Student: Which surface of the target does the binder cover?

Tutor: A mostly helical patch on a bacterial universal stress protein, where two helices and a short loop offer charged side chains mixed with hydrophobic ones.

Student: Here is the target: MYHRILVAVENSEADRAILAHVARLAKLTGAELLLVHVADGWAARHFDELKLRESEEMKADRAYLEELRRDLTSQGFTVEARLALGDPATELIKAAADQHADLIAMSTHGHRFISDVLHGATADRVRHLVKIPVLLLRAQ

And the starting nanobody, numbered sequentially: QVQLQESGGGLVQAGGSLRLSCAASGSTSNIFSMGWYRQAPGKQREFVAISRLLSIDYAGSVKGRFTISRDNAKNTVYLQMNSLEPEDTAVYYCNVLVKGKEYWGQGTQVTVSA

Modelled complex:
């Protein structure tokens, strides 16, 4: 029985499938949702070290996450959202521990492009490093 | 910057149908929601329908008669309006939310005659 599900989101239309799937799972289990987007660029990776101001990209990421939270909350779910900065696998594992998640849900892209290898690497690292279940949904 | 192009308004008799379209262009990556509002003369702008990433909502007064849909490949939202009544007469405005910013169309007139 899951109580708190961490959902890794890309902050794009691609999130539709994983969010719809996990919302159905949360309805069946009564689980709370934690949405996490990891900003992974030079500015995000060096944000604290260089004492950078939040970029327009980070502001847009926060706004999109807040709209996702509101959308799911309006459907009756208990939802929190977090923007993390840094390495996707590291930050997802950290967020899951910090928030006591008992499931991590992630998309993988089922495309035949080389970029699918990059997304798969994050999922592989998370799956190998955490002790809780990991749900992988192939985006269509 | 997002630009909105509305079309499909016009004059129709009560009981008739119209289909509104709104196409978004420009910086349209990651559109969160697209929707419709309307404003009758002398009244405040009111919500009609919205399509979000995971949900669709309608104003109670149009539920069952209006259907919102999106074509994400074209960044276009549609409003199919059936069983139109004179009370539906208004300027209909497209509303789009992208990266936390709202964008509004110029409006298209819908007139429903008795």
């Amino acid at each position: 029985m899951y109580h708190r599900i961490l959902v890794a989101v890309e902050n794009s239309e691609a999130d539709r499938a994983i969010l719809a799937h996990v919302a159905r799972l949360a309805k069946l289990t009564g689980a709370e949702l934690l949405l996490v987007h990891v900003a992974d660029g030079w500015a995000a990776r060096h944000f604290d070290e260089l004492k950078l101001r939040e970029s327009e990209e980070m502001k847009a990421d926060r706004a999109y996450l807040e709209e996702l939270r509101r959308d799911l909350t309006s459907q009756g779910f208990t939802v929190e959202a977090r923007l993390a900065l840094g390495d996707p696998a590291t930050e997802l594992i950290k967020a899951a521990a910090d928030q006591h998640a008992d499931l991590i849900a992630m998309s993988t892209h089922g495309h035949r492009f080389i970029s699918d290898v990059l997304h798969g690497a994050t999922a592989d690292r998370v799956r190998h490093l955490v002790k809780i279940p990991v749900l992988l949904l192939r985006a269509q | 910057q997002v630009q909105l192009q509305e079309s499909g308004g016009g004059l129709v008799q009560a009981g008739g149908s119209l289909r509104l379209s709104c196409a978004a262009s420009g910086s349209t990556s990651n559109i969160f929601s697209m929707g419709w509002y309307r404003q009758a003369p002398g009244k405040q702008r009111e919500f009609v329908a919205i399509s979000r990433l995971l949900s669709i909502d309608y104003a109670g007064s149009v539920k069952g008669r209006f259907t919102i849909s999106r074509d994400n490949a074209k960044n276009t939202v549609y409003l199919q309006m059936n069983s139109l009544e004179p009370e539906d007469t208004a300027v209909y405005y497209c509303n789009v939310l992208v990266k936390g910013k709202e964008y509004w169309g110029q409006g298209t007139q819908v007139t429903v005659s008795a």

Tutor: Every structure, gain, loss and tie here is computed, not measured. Mutated positions are the binder's, and their contact partners are the target's. Each round is compared with the parent sequence, the best design so far. The starting design has no reliable pose, so its contacts are unknown.

Student: Is F32M, in CDR1, predicted to bind worse than the parent sequence?

Tutor: No, they're comparable, so Phe32 stays. Met32 rests on Tyr64, Glu67 and Leu68, without evident benefit.

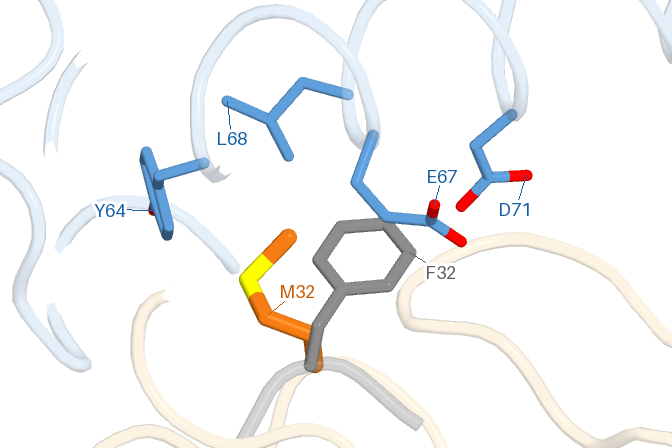
F32M near target Tyr64, Glu67 and Leu68, with the old side chain gray, the new orange and target residues blue. The close-ups each come from a single predicted structure, whose polar contacts are dashed; the text goes by what most predictions agree on, which may be fewer bonds.

Student: Is L53I+L97E, spanning CDR2 and CDR3, a tighter or looser binder in the model?

Tutor: Looser. The pose remains uncertain, and neither mutation can be blamed alone.

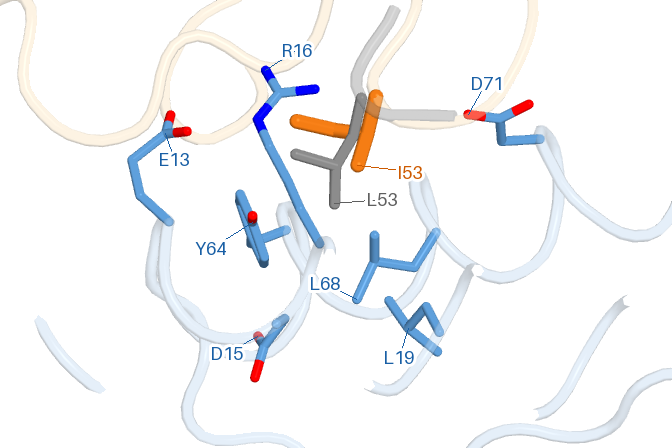
L53I near target Arg16, Leu19 and Leu68.

Student: Would F32W be expected to weaken the nanobody's hold on the target or strengthen it?

Tutor: Neither. Trp32 lies against Ala63, Tyr64 and Glu67, but a larger ring apparently adds little.

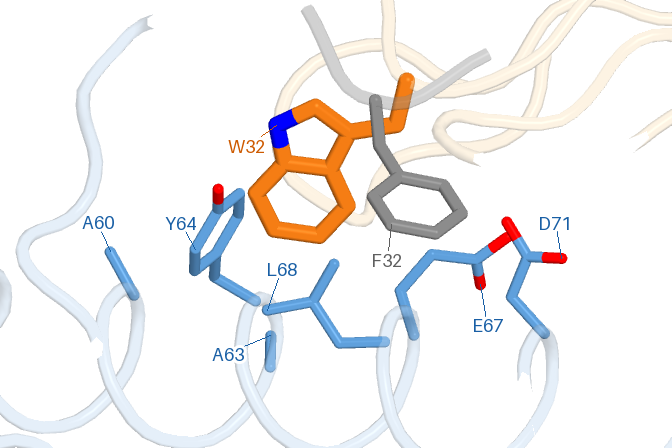
F32W near target Ala63, Tyr64 and Glu67.

Student: How does S55Y, in CDR2, rate for predicted affinity?

Tutor: Negative, most likely. No dependable pose shows why, though the ring may be too bulky.

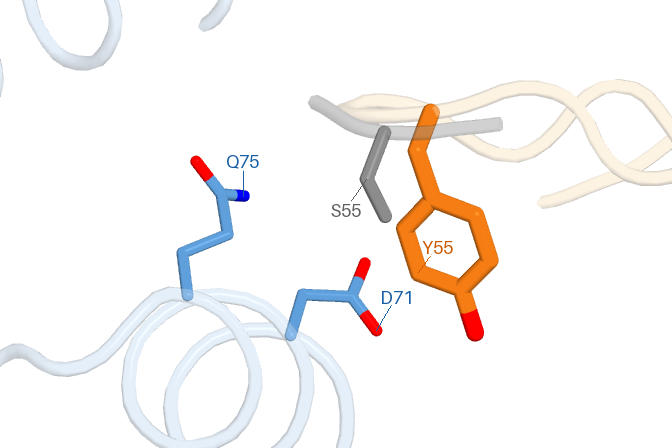
S55Y near target Asp71 and Gln75.

Student: Is L54I, next door, predicted to bind worse?

Tutor: No, about the same, and Leu54 stays. The placement is still unresolved, but the swap preserves size and hydrophobicity.

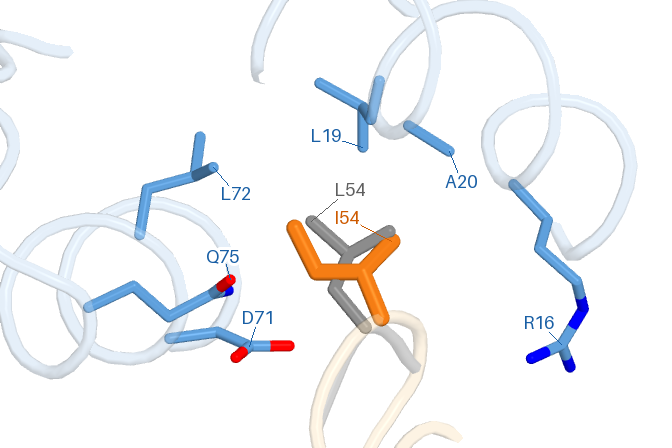
L54I near target Leu19, Ala20 and Leu72.

Student: Is L54Q computed to be tighter or looser?

Tutor: Looser, again without a trustworthy pose. Perhaps a polar amide suits this position less than a branched hydrocarbon.

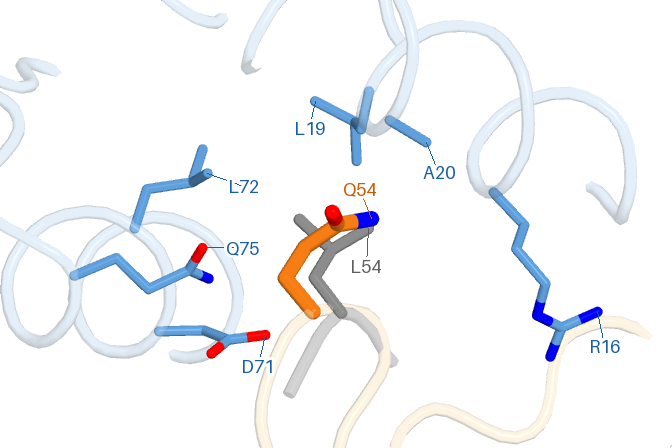
L54Q near target Leu19, Ala20 and Leu72.

Student: Would S55R help or hurt predicted binding?

Tutor: It hurts. There are no firm contacts to read, but arginine, like tyrosine, is much larger than serine.

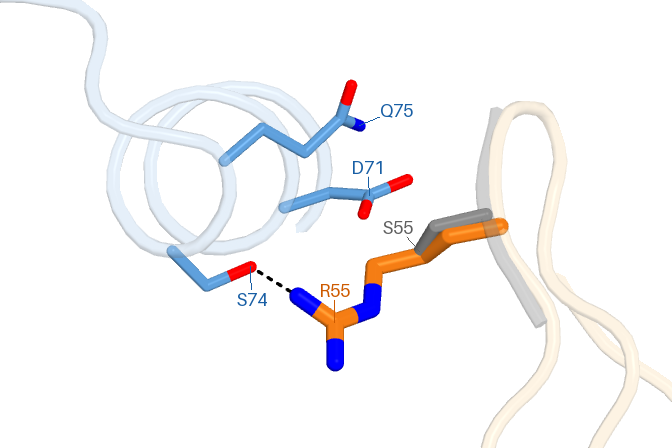
S55R near target Asp71, Ser74 and Gln75.

Student: How does L53Y+S55T rate for modelled affinity?

Tutor: Null, most likely, so neither is kept. The pose is unsettled, and the two effects could be small or could cancel.

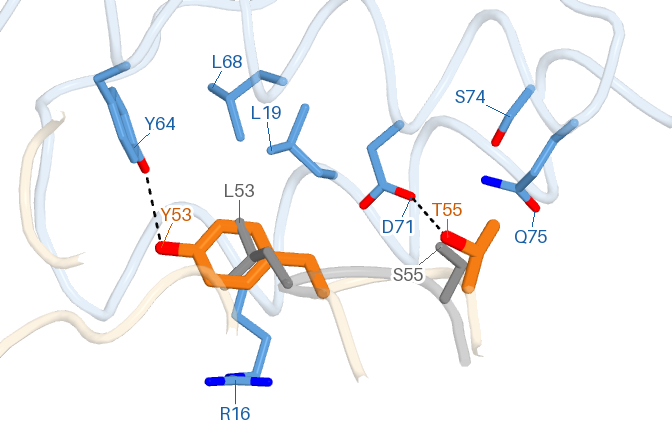
L53Y+S55T near target Arg16, Leu19, Asp71 and Gln75.

Student: Is N30Y+G100F, in CDR1 and CDR3, expected to bind worse?

Tutor: Yes, worse. Both add bulk, and one removes glycine's flexibility, but without a credible pose the cause stays open.

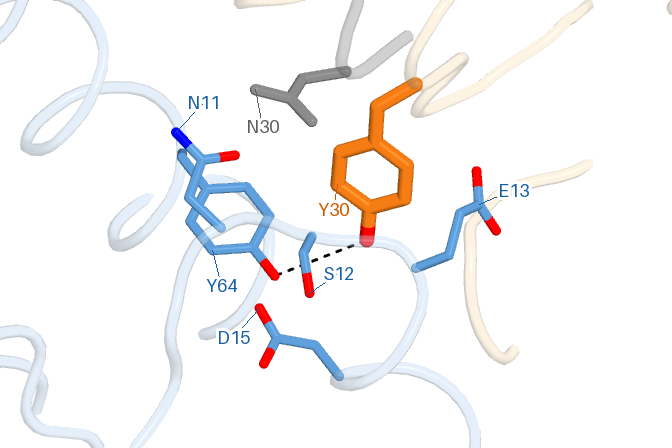
N30Y near target Ser12, Glu13 and Tyr64.

Student: Is R52Y, in CDR2, tighter or looser by prediction?

Tutor: Looser. Losing a positive charge might matter against this acidic surface, though no reliable pose supports that.

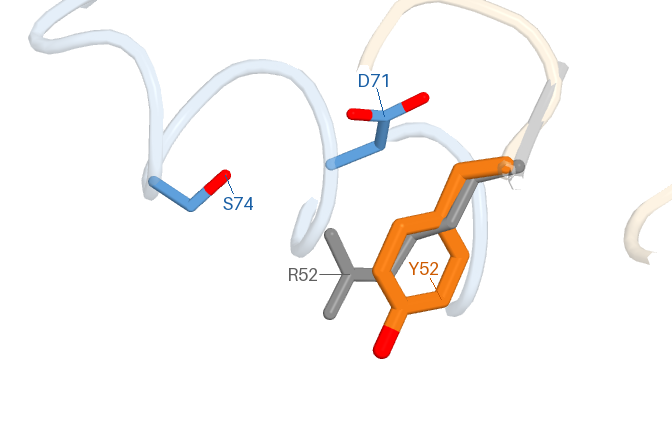
R52Y near target Asp71 and Ser74.

Student: In the model, would N30V leave the nanobody a worse binder or a better one?

Tutor: Far better, and it joins the parent sequence. The binder now has a defined pose, with Val30 against Ser12, Glu13 and Tyr64. A compact hydrophobic side chain probably fits beside the tyrosine ring without the cost of burying asparagine's amide.

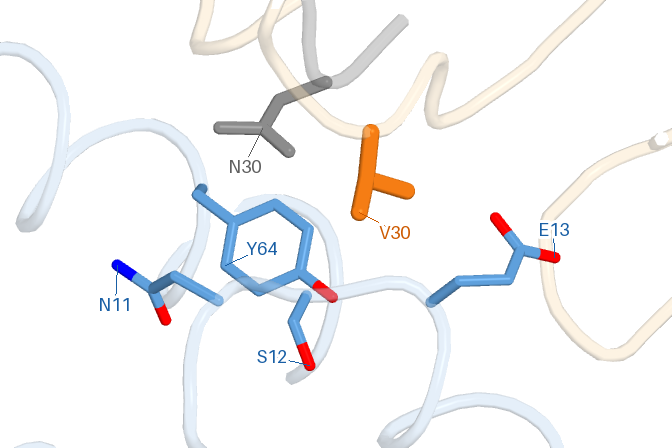
N30V near target Ser12, Glu13 and Tyr64.

Student: In that parent sequence, Arg52 leans on Asp71. How does R52H rate for predicted affinity?

Tutor: Negative, most likely. His52 only grazes Asp71, although the backbone of binder Leu53 gains a hydrogen bond to that aspartate and binder Asn72 meets Arg16. Shorter and mostly neutral, histidine is probably a poorer partner for the acid.

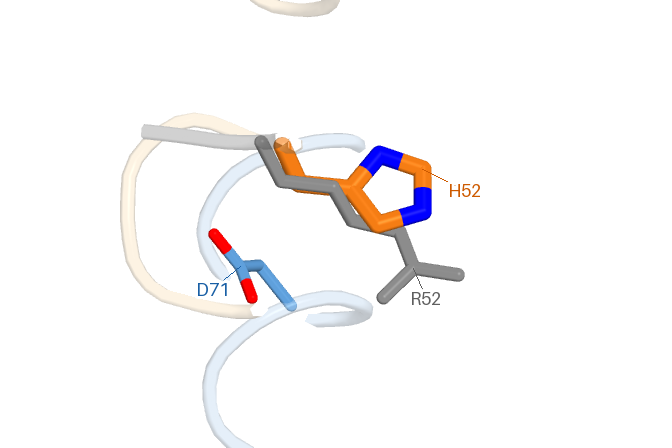
R52H near target Asp71.

Student: Next is F32T+L53F. Phe32 touches Glu67, Leu68 and Asp71, while Leu53 contacts Arg16 and hydrogen-bonds to it through the backbone. Is the pair predicted to bind worse?

Tutor: No, better, and both are carried forward. Thr32 sits against Tyr64 and Glu67, hydrogen-bonding to the latter. Phe53 spans Asp15, Arg16, Leu19 and Leu68, with backbone hydrogen bonds to Arg16 and Asp71, and binder Leu54 gains contact with Asp71. The smaller threonine may leave room for the new ring to bridge the helices, but the credit belongs to the pair.

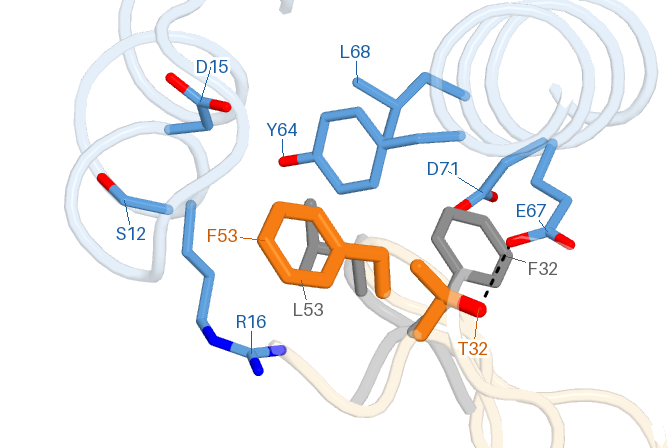
F32T+L53F near target Arg16, Tyr64, Glu67 and Leu68.

Student: Now L54M+S55R. Leu54 touches Leu19, Asp71 and Leu72, with a backbone hydrogen bond to Asp71. Ser55 hydrogen-bonds to Asp71 and touches Gln75. Tighter or looser in the model?

Tutor: Far looser. Met54 keeps the backbone bond but trades Leu72 for Ala20. Arg55 bonds to Ser74 in place of Asp71, and binder Arg52 loses its Asp71 contact. Disturbed contacts around that aspartate are a plausible cause, though either mutation could be responsible.

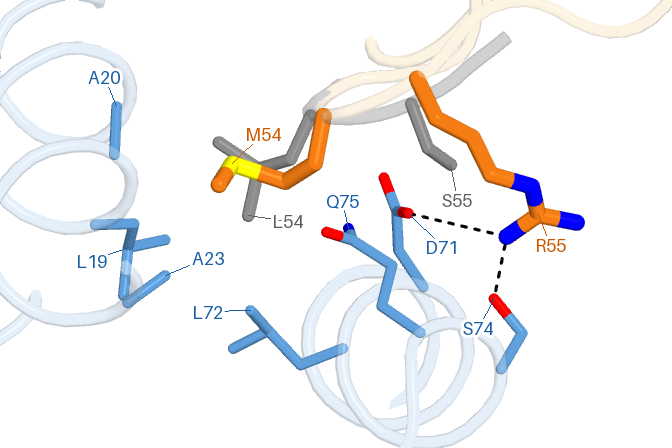
L54M+S55R near target Leu19, Ala20, Asp71 and Ser74.

Student: What about S33F+L54I? Ser33 has no lasting contact, and Leu54 again touches Leu19, Asp71 and Leu72. Would the pair be expected to bind worse or better?

Tutor: Better, so both enter the parent sequence. Phe33 covers the target's Glu67, Arg70 and Asp71. Ile54 meets Arg16, Leu19 and Ala20 while keeping the backbone bond to Asp71, and binder Arg52 gains a hydrogen bond to Ser74. The ring may help by covering the carbon portions of charged side chains. L54I by itself is neutral, but in a different parent sequence, so we can't credit Phe33 alone.

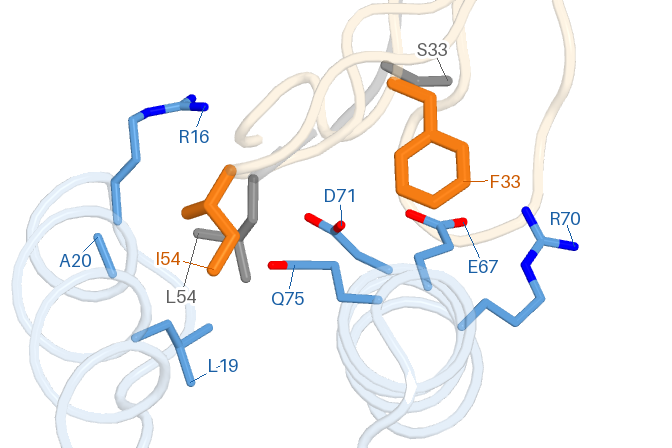
S33F+L54I near target Leu19, Ala20, Glu67 and Arg70.

Student: Lys99, in CDR3, touches Ala60 and forms a salt bridge with Asp61. How does K99Y rate for computed affinity?

Tutor: Negative, most likely. Tyr99 contacts Asn11, Ser12 and Tyr64 and hydrogen-bonds to the Glu13 backbone. On the binder, Ile54, Ser55 and Lys101 gain contacts, while Val30, Thr32 and Phe33 each lose one. The gains apparently don't repay the lost salt bridge and loosened CDR1 packing.

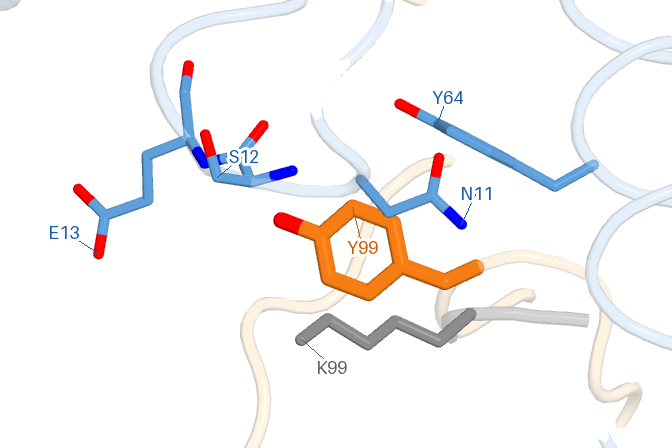
K99Y, with the old binder laid onto the new pose, near target Asn11, Ser12, Glu13 and Tyr64.

Student: Ile54 sits on Arg16, Leu19 and Ala20, its backbone bonded to Asp71. Is I54M predicted to bind worse?

Tutor: Yes, far worse. Met54 keeps that bond and touches Leu19, Asp71 and Leu72. Leucine has the same partners in the previous parent sequence, so contacts alone don't explain the drop. The site may prefer a branched side chain to a long, flexible one, which also fits the glutamine result.

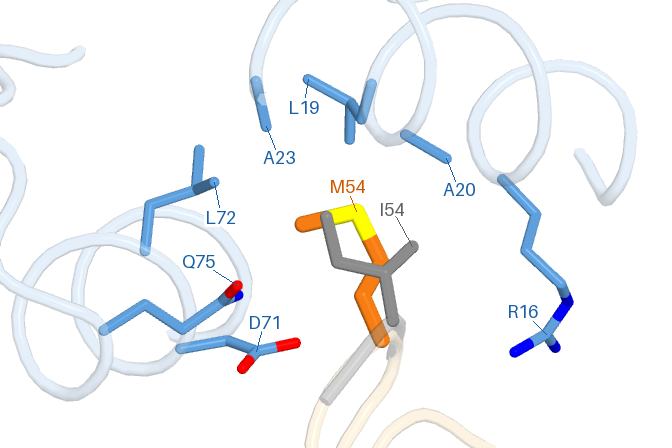
I54M near target Leu19, Ala20, Asp71 and Leu72.

Student: Arg52 now touches Asp71 and hydrogen-bonds to Ser74. Is R52K modelled as tighter or looser?

Tutor: Neither, so Arg52 stays. Lys52 keeps both interactions. Elsewhere, binder Ile31 gains a backbone bond to Arg16 and Phe53 contacts Asp71, while Phe33 leaves target Arg70 and binder Asn72 loses its bond to Arg16. Since tyrosine and histidine both fare worse, a long, positive side chain seems to be what counts.

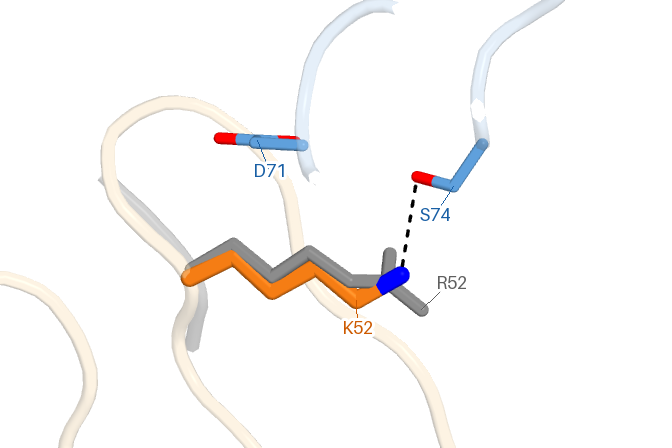
R52K near target Asp71 and Ser74.

Student: Which design is best overall?

Tutor: The one carrying N30V+F32T+S33F+L53F+L54I. It has a confident modelled interface and is predicted to bind far better than the start.

Its sequence is: QVQLQESGGGLVQAGGSLRLSCAASGSTSVITFMGWYRQAPGKQREFVAISRFISIDYAGSVKGRFTISRDNAKNTVYLQMNSLEPEDTAVYYCNVLVKGKEYWGQGTQVTVSA

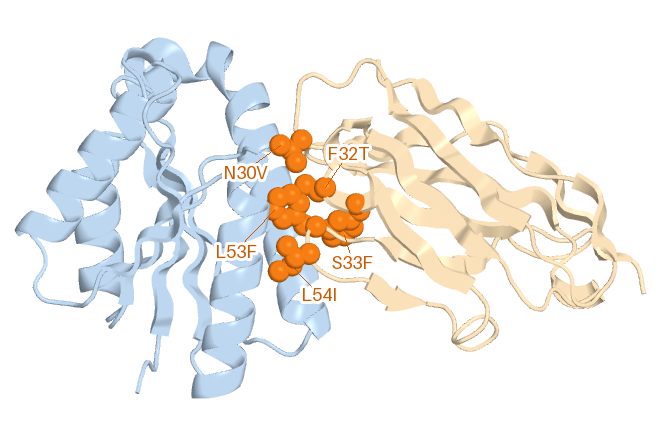
The final complex, with the target pale blue, the binder pale orange and side chains that differ from the start as orange spheres.

Student: So what does this target want from a binder?

Tutor: The predictions favor hydrophobic packing across both helices, supported by hydrogen bonds to Arg16, Glu67 and Asp71. In CDR1, that means a compact valine at 30 beside Ser12 and Glu13, the clearest single gain. It also means threonine at 32 bonding to Glu67 and phenylalanine at 33 over target Arg70, though each arrives with a partner mutation.

In CDR2, they favor arginine or lysine at 52 near Asp71, phenylalanine at 53 reaching Leu19 and Leu68, a branched hydrophobic residue at 54 against Leu19, and a small hydroxyl-bearing residue at 55 bonding to Asp71. In CDR3, they favor keeping Lys99 paired with Asp61, while Leu97 and the Gly100 backbone also engage Glu67 in the model.

They disfavor tyrosine or histidine at 52, methionine or glutamine at 54, bulky residues at 55 and tyrosine at 99. New contacts help little if they cost the salt bridge or packing already in place.